# Minibinder design against an archaeal type III secretion system chaperone

The target is a type III secretion system chaperone from Archaea.

Target sequence: MLNGEGEICLLIDKVASLLDEAGLKYVRQKDAIVMHWETDYFNDLTVVVLTSPDEKWLFMVAWLANVSEIPEESRLSLFYMLLKENFRQNGIKYGVDNDDTLFVSVETADTDLTTEEIKRYVLHLVNACDKFVEITKGT

Starting binder sequence: NEKDEKFYKKFKKLFKKAQKLREQIDEVAEKLEDAKASDDGDEEEMRALQAQLFDLYRRYSRVRLKMQNLKSDYSQ

Predicted complex (target, then binder):
């Protein structure tokens, strides 16, 4: 997107540049960044970075499980613990989408980000995915 | 053997599904890029395309997770 106020860098392009500076691997798609992480509990965790069409929001998301995969007797305890984790953790949230997919996300309107902030958000999200597995095992 | 054939059949099915989702993602992403570049960009159209993109990435991510789980189960 270009205008008479000079060269405009898309938010997703800025994020890609910050990931390059941080030395983090990713796959660039047209309007998204896809990352694949190996963690303590995941051999191939997919993290998707997206922006809003108006360029005002950054989203980082990992979809972890469908509610149907959770034993029915464990669901209340799991959801309660995830809600408590939302209170304890800064800048991330666990949730259930309209298709009953459990996810964790970072959603921010602060588009003036540094390399350190992007790295912190990504690592925090990835760690929250492992925390989800630990919490699930505890229920 | 039968275990190996069952694994490869299931894995190949998931892989083809992921490829199809990637193709759909590319199509929606291109439409969104075109809508953003338009002088008369339609905000409602852009929101709808973004929602489609989110849904496709959710479906793609779940397929990849199923592939991971299948590989893990087969290796145990």
């Amino acid at each position: 997107m270009l205008n008479g106020e000079g060269e405009i860098c898309l938010l997703i392009d800025k994020v890609a540049s910050l990931l390059d500076e941080a030395g983090l691997k990713y796959v660039r798609q047209k309007d998204a960044i896809v990352m694949h992480w190996e963690t303590d509990y995941f051999n191939d965790l997919t993290v998707v970075v997206l922006t809003s069409p108006d360029e005002k929001w950054l989203f980082m998301v990992a979809w972890l499980a469908n509610v149907s995969e959770i034993p029915e007797e464990s669901r209340l305890s799991l959801f309660y613990m995830l809600l408590k984790e939302n209170f304890r953790q800064n800048g991330i949230k666990y949730g259930v989408d309209n298709d009953d997919t459990l996810f964790v996300s970072v959603e921010t309107a602060d588009t003036d980000l540094t390399t350190e902030e992007i790295k912190r958000y990504v690592l925090h999200l990835v760690n929250a995915c492992d925390k989800f597995v630990e919490i699930t095992k505890g229920t | 053997n039968e275990k190996d054939e069952k694994f490869y059949k299931k894995f190949k099915k998931l892989f083809k599904k992921a490829q199809k989702l990637r193709e759909q993602i590319d199509e929606v992403a291109e439409k969104l890029e075109d809508a953003k570049a338009s002088d008369d960009g339609d905000e409602e159209e852009m929101r709808a395309l973004q929602a489609q993109l989110f849904d496709l990435y959710r479906r793609y991510s779940r397929v990849r997770l199923k592939m991971q789980n299948l590989k893990s189960d087969y290796s145990q």

All structures and effects on binding described here are computed predictions, not experimental measurements.

## Round 1: R58→K

Under R58→K, predicted affinity for the target goes up. On the binder's second helix, R58 lies against target W63, D99 and T101 and forms salt bridges with D97 and D99. Lysine keeps both bridges and the packing on W63 and T101. Its smaller charged tip may suit this acidic patch, though the contacts change too little to explain the gain. This variant becomes the reference.

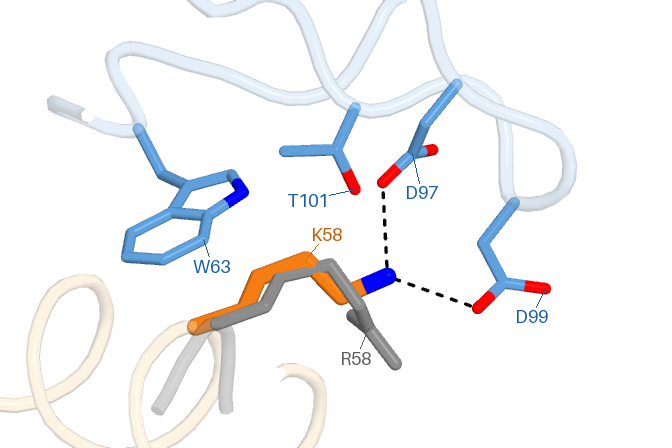
R58→K beside target W63, D97, D99 and T101, with the old side chain gray, the new one orange and target residues blue. The close-ups each come from a single predicted structure, whose polar contacts are dashed; some don't hold up in repeat predictions, and the text doesn't count them.

## Round 2: R62→F

If R62→F is made, binding is predicted to be much poorer. Arginine, on helix 2, forms a salt bridge with target E69, whereas phenylalanine rests only on A65. In this design, the ring seems to bury too little surface to repay the lost charge pair. R62 stays.

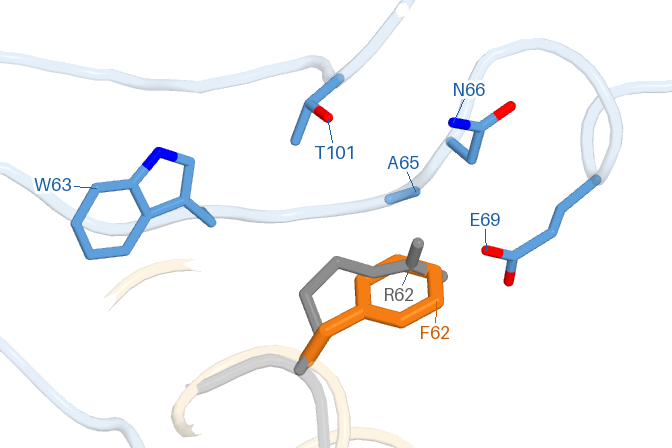
R62→F with target W63, A65, E69 and T101.

## Round 3: E33→Q

Carrying E33→Q, the binder forms a predicted interaction that roughly matches the reference's. The helix 1 glutamate pairs with K30 on a target loop, which glutamine only grazes. That salt bridge apparently adds little, as is common for charge pairs open to water. The replacement is not kept.

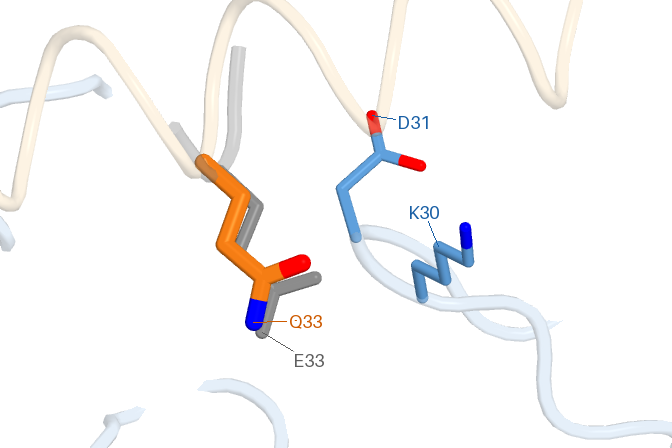
E33→Q with target K30 and D31.

## Round 4: L32→Y

When L32→Y is modeled, the complex is essentially unaffected. Leucine on helix 1 just brushes target D31. Tyrosine reaches farther, to T51, S52 and P53, but touches them all lightly. Binder Y57 gains packing on D31, and binder E33 trades its salt bridge with target K30 for simple packing. The reference is unchanged.

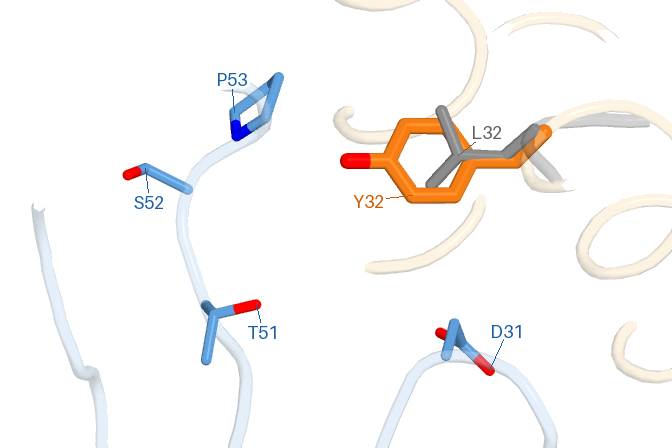
L32→Y with target D31, T51, S52 and P53.

## Round 5: L53→Y / R64→N / Q68→M

Under L53→Y / R64→N / Q68→M, predicted affinity falls sharply, and the binder cannot be placed with confidence. In the reference, L53 skims target D31 and L50, R64 rests on H36 and pairs with D44, and Q68 packs against F42 and N43 while hydrogen bonding to the D44 backbone. Asparagine lacks arginine's charge and methionine lacks glutamine's amide, so the end of helix 2 may lose its hold. No single replacement can be blamed, and none is kept.

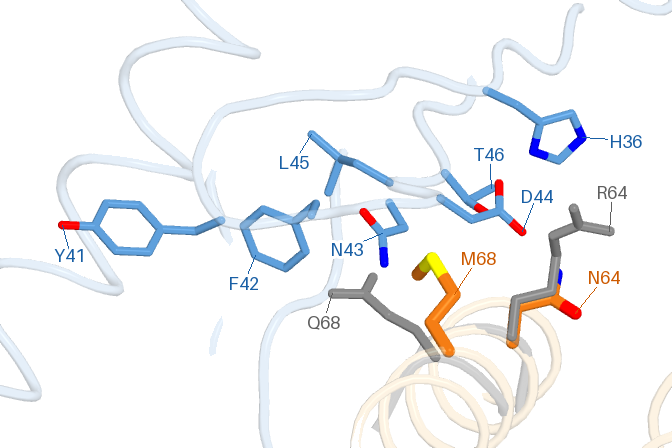
Q68→M and R64→N, overlaid on the reference pose, with target H36, F42, N43 and D44.

## Round 6: L32→K

If L32→K is made, binding is predicted to be comparable. Lysine turns leucine's faint contact with target D31 into a salt bridge. As in round 3, a charge pair with this loop seems to count for little. L32 stays.

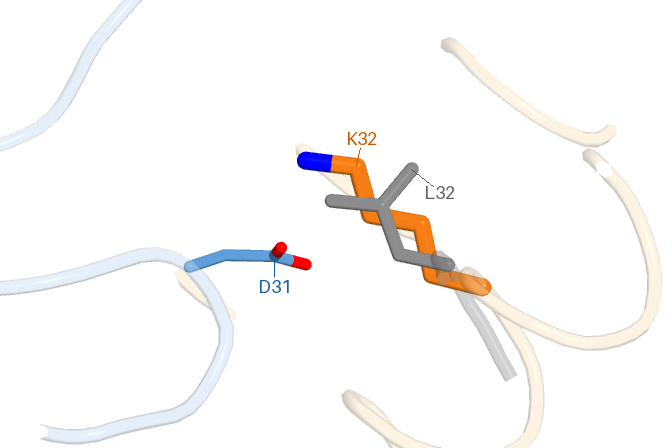
L32→K with target D31.

## Round 7: A29→Q

Carrying A29→Q, the binder is predicted to interact more strongly than the reference. Alanine on helix 1 scarcely reaches target K30 and D31. Glutamine packs on K30 and hydrogen bonds to the backbone of target Q29. Binder Y57 also gains a hydrogen bond to target Q29, and binder L53 settles onto L50. The longer polar side chain probably helps seat both helices. This is the new reference.

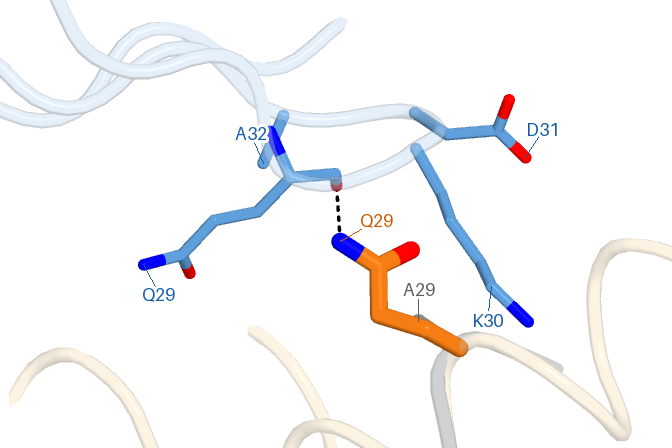
Binder A29→Q with target Q29, K30, D31 and A32.

## Round 8: I25→Q / Q29→F / R62→Q / L65→A

When I25→Q / Q29→F / R62→Q / L65→A is modeled, the complex is destabilized. Binder F29 packs on target K30 and D31, but its ring cannot make glutamine's backbone hydrogen bond. Q62 gives up target E69 and A65 for a glancing contact with T101, and binder A65 loses leucine's packing on F42 and L64. Binder position 25 remains peripheral. Several of these losses could contribute, and the set is dropped.

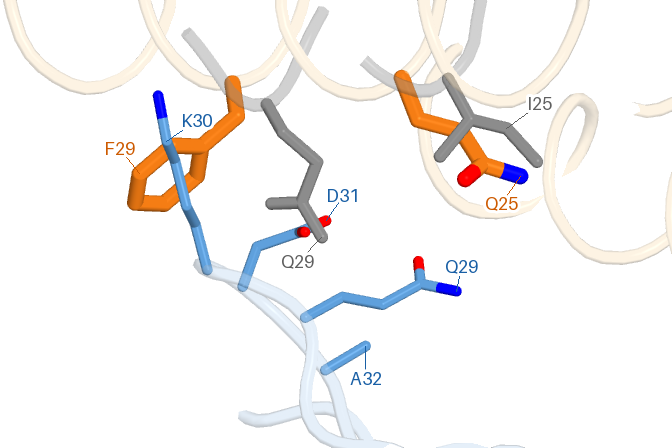
Binder Q29→F and I25→Q with target Q29, K30 and D31.

## Round 9: Q50→R

Under Q50→R, predicted affinity goes down. Both helix 2 side chains pack on target P53, but only glutamine hydrogen bonds to the T51 backbone. Binder Q29 also loses its bond to the backbone of target Q29 and turns to D31. The longer arginine seems a poor geometric match, with effects that spread to helix 1. Q50 stays.

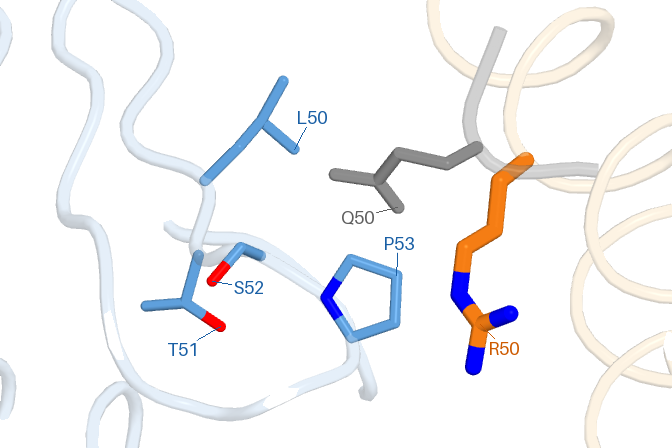
Q50→R with target L50, T51, S52 and P53.

## Round 10: A37→V / Q50→M / F54→W / R64→S

If A37→V / Q50→M / F54→W / R64→S is made, binding is predicted to be poorer. M50 keeps target P53 but loses the T51 backbone bond. S64 is too short to replace arginine on H36 and D44. W54 covers the same hydrophobic patch as phenylalanine (target L50, F59, V61 and W63), and position 37 makes no stable contact either way. The lost polar interactions are the likeliest cause. The reference stands.

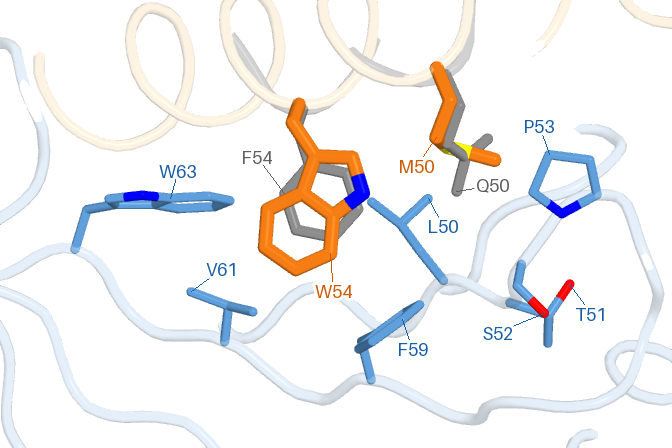
F54→W and Q50→M with target L50, T51, P53, F59, V61 and W63.

## Round 11: R47→L / F54→W / K58→E

Carrying R47→L / F54→W / K58→E, the binder forms a far weaker predicted interaction than the reference. E58 hydrogen bonds to target T101 but puts a negative charge beside D97 and D99, probably replacing attraction with repulsion. W54 shifts off L50 and F59 toward F103 and D97, hydrogen bonding to the latter. L47 loses arginine's light touch on P53. The charge reversal is the main suspect, though it is not tested alone. Nothing carries forward.

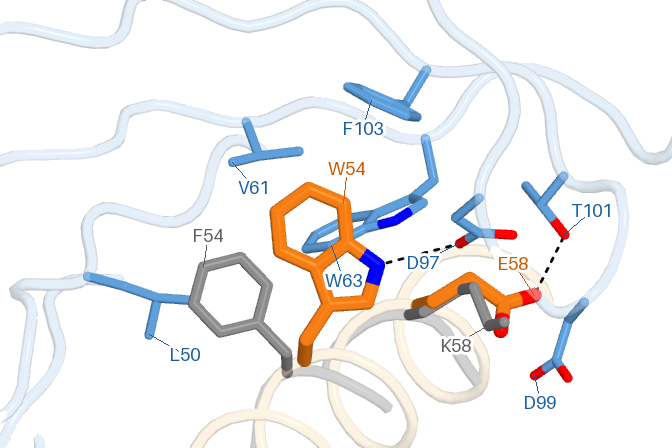
F54→W and K58→E with target L50, W63, D97, D99 and F103.

## Round 12: E23→A / E30→Q / E33→Q / N69→D

When E23→A / E30→Q / E33→Q / N69→D is modeled, the complex is stabilized. Binder Q30 packs on target K30, which glutamate only brushed. Q33 exchanges its predecessor's salt bridge for packing on K30 and D31 and a hydrogen bond to D31, while binder D26 takes over the pairing with K30. Binder positions 23 and 69 have no lasting contact before or after.

A less acidic helix 1 may sit more easily near target D31. However, E33→Q alone was neutral in round 3, and no one replacement can be credited. All four enter the reference.

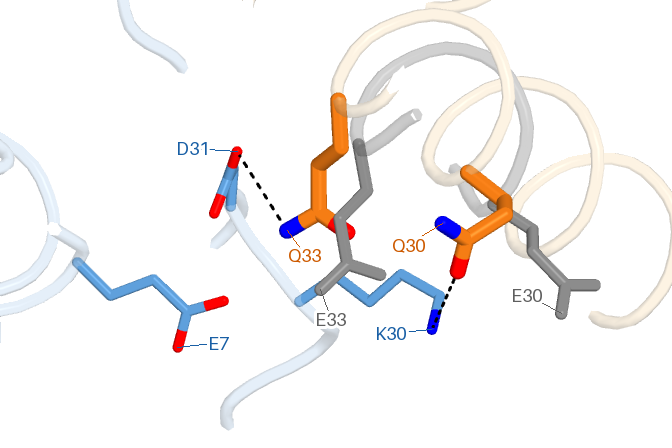
E33→Q and E30→Q with target E7, K30 and D31.

## Round 13: R22→S / Y57→N / R62→Y

Under R22→S / Y57→N / R62→Y, predicted affinity drops steeply, and the binder adopts a different pose. Y57, in the middle of helix 2, covers target A32, V34, V48, L50 and W63 and hydrogen bonds to target Q29. Asparagine retains only a trace of contact with L50. S22 loses arginine's hold on target Q29, and Y62 lies on W63 and T101 instead of A65 and E69. Removing the central ring plausibly unseats the binder. The variant is dropped.

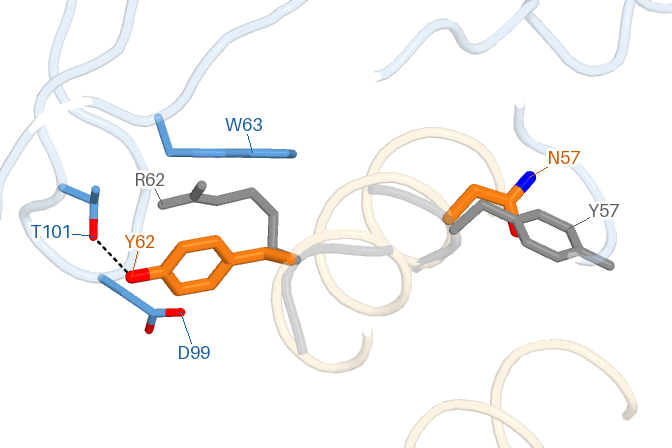
Y57→N and R62→Y, with the reference binder overlaid on the new pose, beside target W63, D99 and T101.

## Round 14: F54→L / Y57→W / R64→A

If F54→L / Y57→W / R64→A is made, binding is predicted to be much poorer, and no reliable pose emerges. Both aromatic residues facing the target's strands change shape: leucine is smaller than phenylalanine, and tryptophan is bulkier than tyrosine and lacks its hydroxyl. Alanine also removes the charge that pairs with target D44. Hydrophobicity alone may not be enough here, but the effects cannot be separated. The reference is retained.

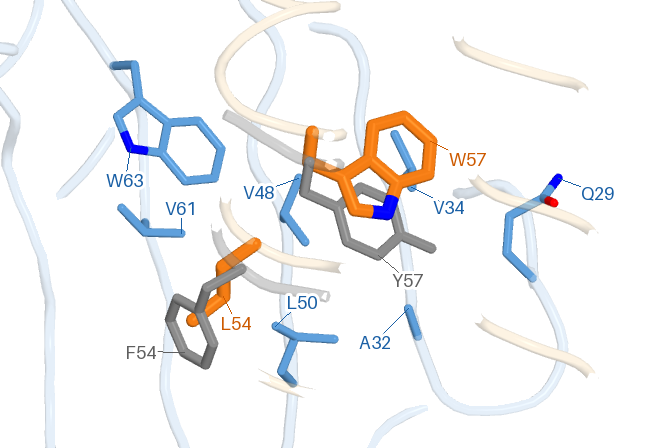
Y57→W and F54→L with target V34, V48, L50, V61 and W63.

## Round 15: Q33→M / Q50→M / Y57→N

Carrying Q33→M / Q50→M / Y57→N, the binder is predicted to interact far more weakly than the reference. N57 still hydrogen bonds to target Q29, but keeps only V48 from tyrosine's broad footprint, suggesting that the hydrogen bond cannot substitute for the ring. M33 loses the bond to target D31, and M50 leaves T51 and P53 for D31. Binder Q29 loses its backbone bond as well. None of the three is kept.

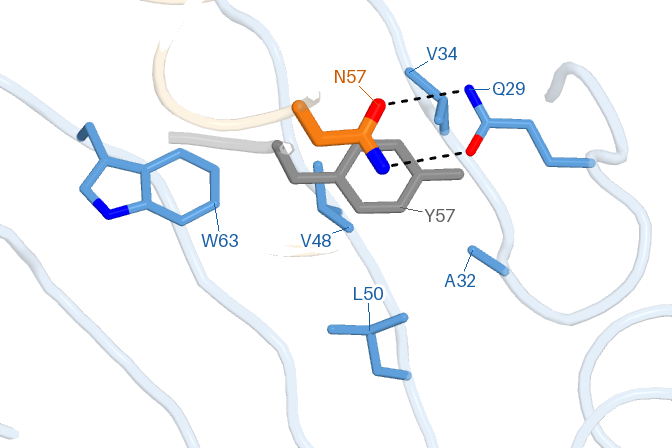
Y57→N with target Q29, A32, V34, V48, L50 and W63.

## Round 16: I25→H / K36→I / Q50→R / R62→E

When I25→H / K36→I / Q50→R / R62→E is modeled, the complex is strongly destabilized and its arrangement is uncertain. Isoleucine cannot make K36's salt bridges with target D31 and E55, and E62 would bring a like charge toward target E69. Q50→R was already unfavorable alone, while I25 only grazes target Q29. Worse charge matching on both helices is a plausible cause. The reference stands.

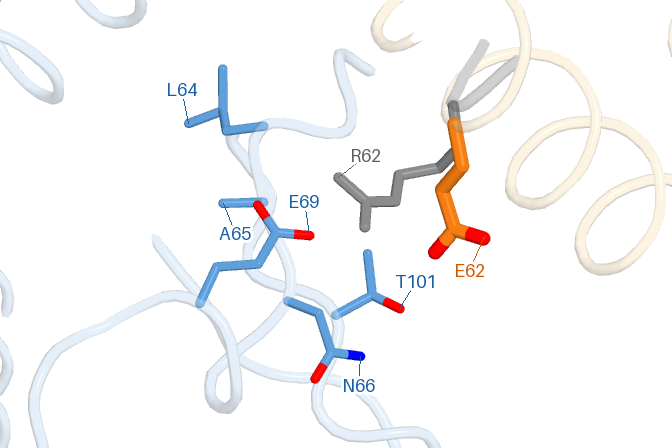
R62→E, overlaid on the reference pose, with target L64, A65, E69 and T101.

## Round 17: L32→Y / R62→F / Q68→A

Under L32→Y / R62→F / Q68→A, predicted affinity goes up. Y32 packs on target D31 and P53, where leucine barely reached P53. F62 gives up the E69 salt bridge but lies across target W63, L64, A65 and T101. A68 loses glutamine's backbone hydrogen bonds and its contact with F42, yet sits against N43 and D44. Binder K58 and R64 gain hydrogen bonds to T101 and H36, respectively.

On earlier references, L32→Y was neutral and R62→F was very unfavorable, with the ring reaching only A65. The smaller residue at 68, or the replacements adopted since, may let helix 2 settle so that the ring packs more fully. The three carry forward together.

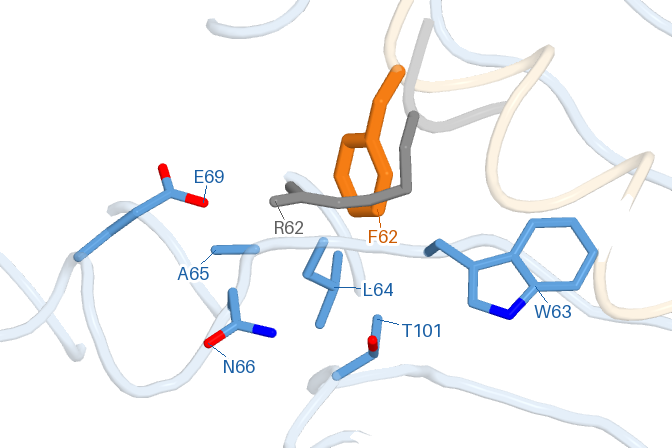
R62→F with target W63, L64, A65, E69 and T101.

## Round 18: Q33→M / F62→H / R64→W

If Q33→M / F62→H / R64→W is made, binding is predicted to be much poorer, with no dependable placement of the binder. Methionine cannot make Q33's hydrogen bond to target D31, and histidine is more polar than the ring it replaces against W63 and L64. Tryptophan is bulky and cannot form R64's salt bridge with D44. Any of these could matter, and the set is dropped.

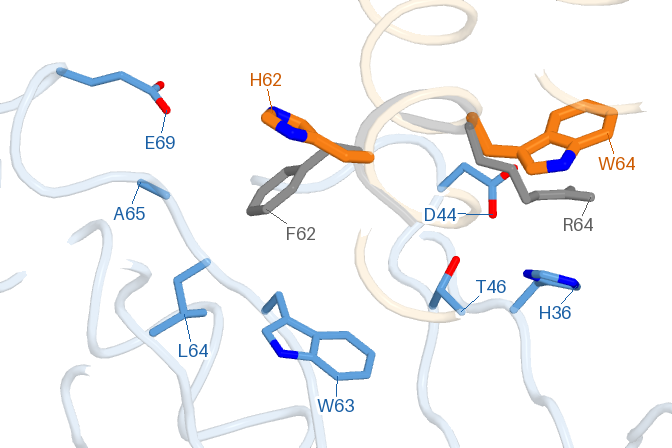
R64→W and F62→H, overlaid on the reference pose, with target H36, D44, W63 and L64.

## The final design and what the target favors

The best design is that of round 17, which has a confidently modeled interface and is predicted to bind far better than the start. It carries E23→A / A29→Q / E30→Q / L32→Y / E33→Q / R58→K / R62→F / Q68→A / N69→D.

Final binder sequence: NEKDEKFYKKFKKLFKKAQKLRAQIDEVQQKYQDAKASDDGDEEEMRALQAQLFDLYKRYSFVRLKMADLKSDYSQ

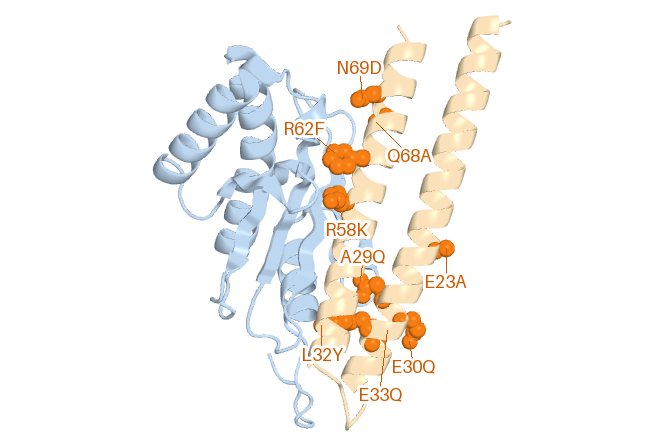
The final complex, with the target pale blue, the binder pale orange and side chains that differ from the start as orange spheres.

The predictions favor a helix 2 that lays F54 and Y57 on the target's hydrophobic strands around V48, L50 and W63. Around this core, they favor lysine at binder position 58 for target D97 and D99, glutamine at 50 for the T51 backbone, arginine at 64 for H36 and D44, and leucine at 65 for F42. Every variant that changes F54, Y57, R64 or L65 fares worse, although always alongside other replacements. Phenylalanine at 62 is favored only in the setting where it packs broadly around target W63, together with binder Y32 and A68.

On helix 1, the predictions favor glutamine at 29 to reach the target's backbone, with glutamines at 30 and 33 against the target's K30–D31 loop and K36 paired with E55. Adding or removing a salt bridge to that loop makes little difference by itself.

The modeled results argue against an acidic residue at binder position 58, resizing the central aromatic rings, and giving up the backbone hydrogen bonds from binder Q29 and Q50.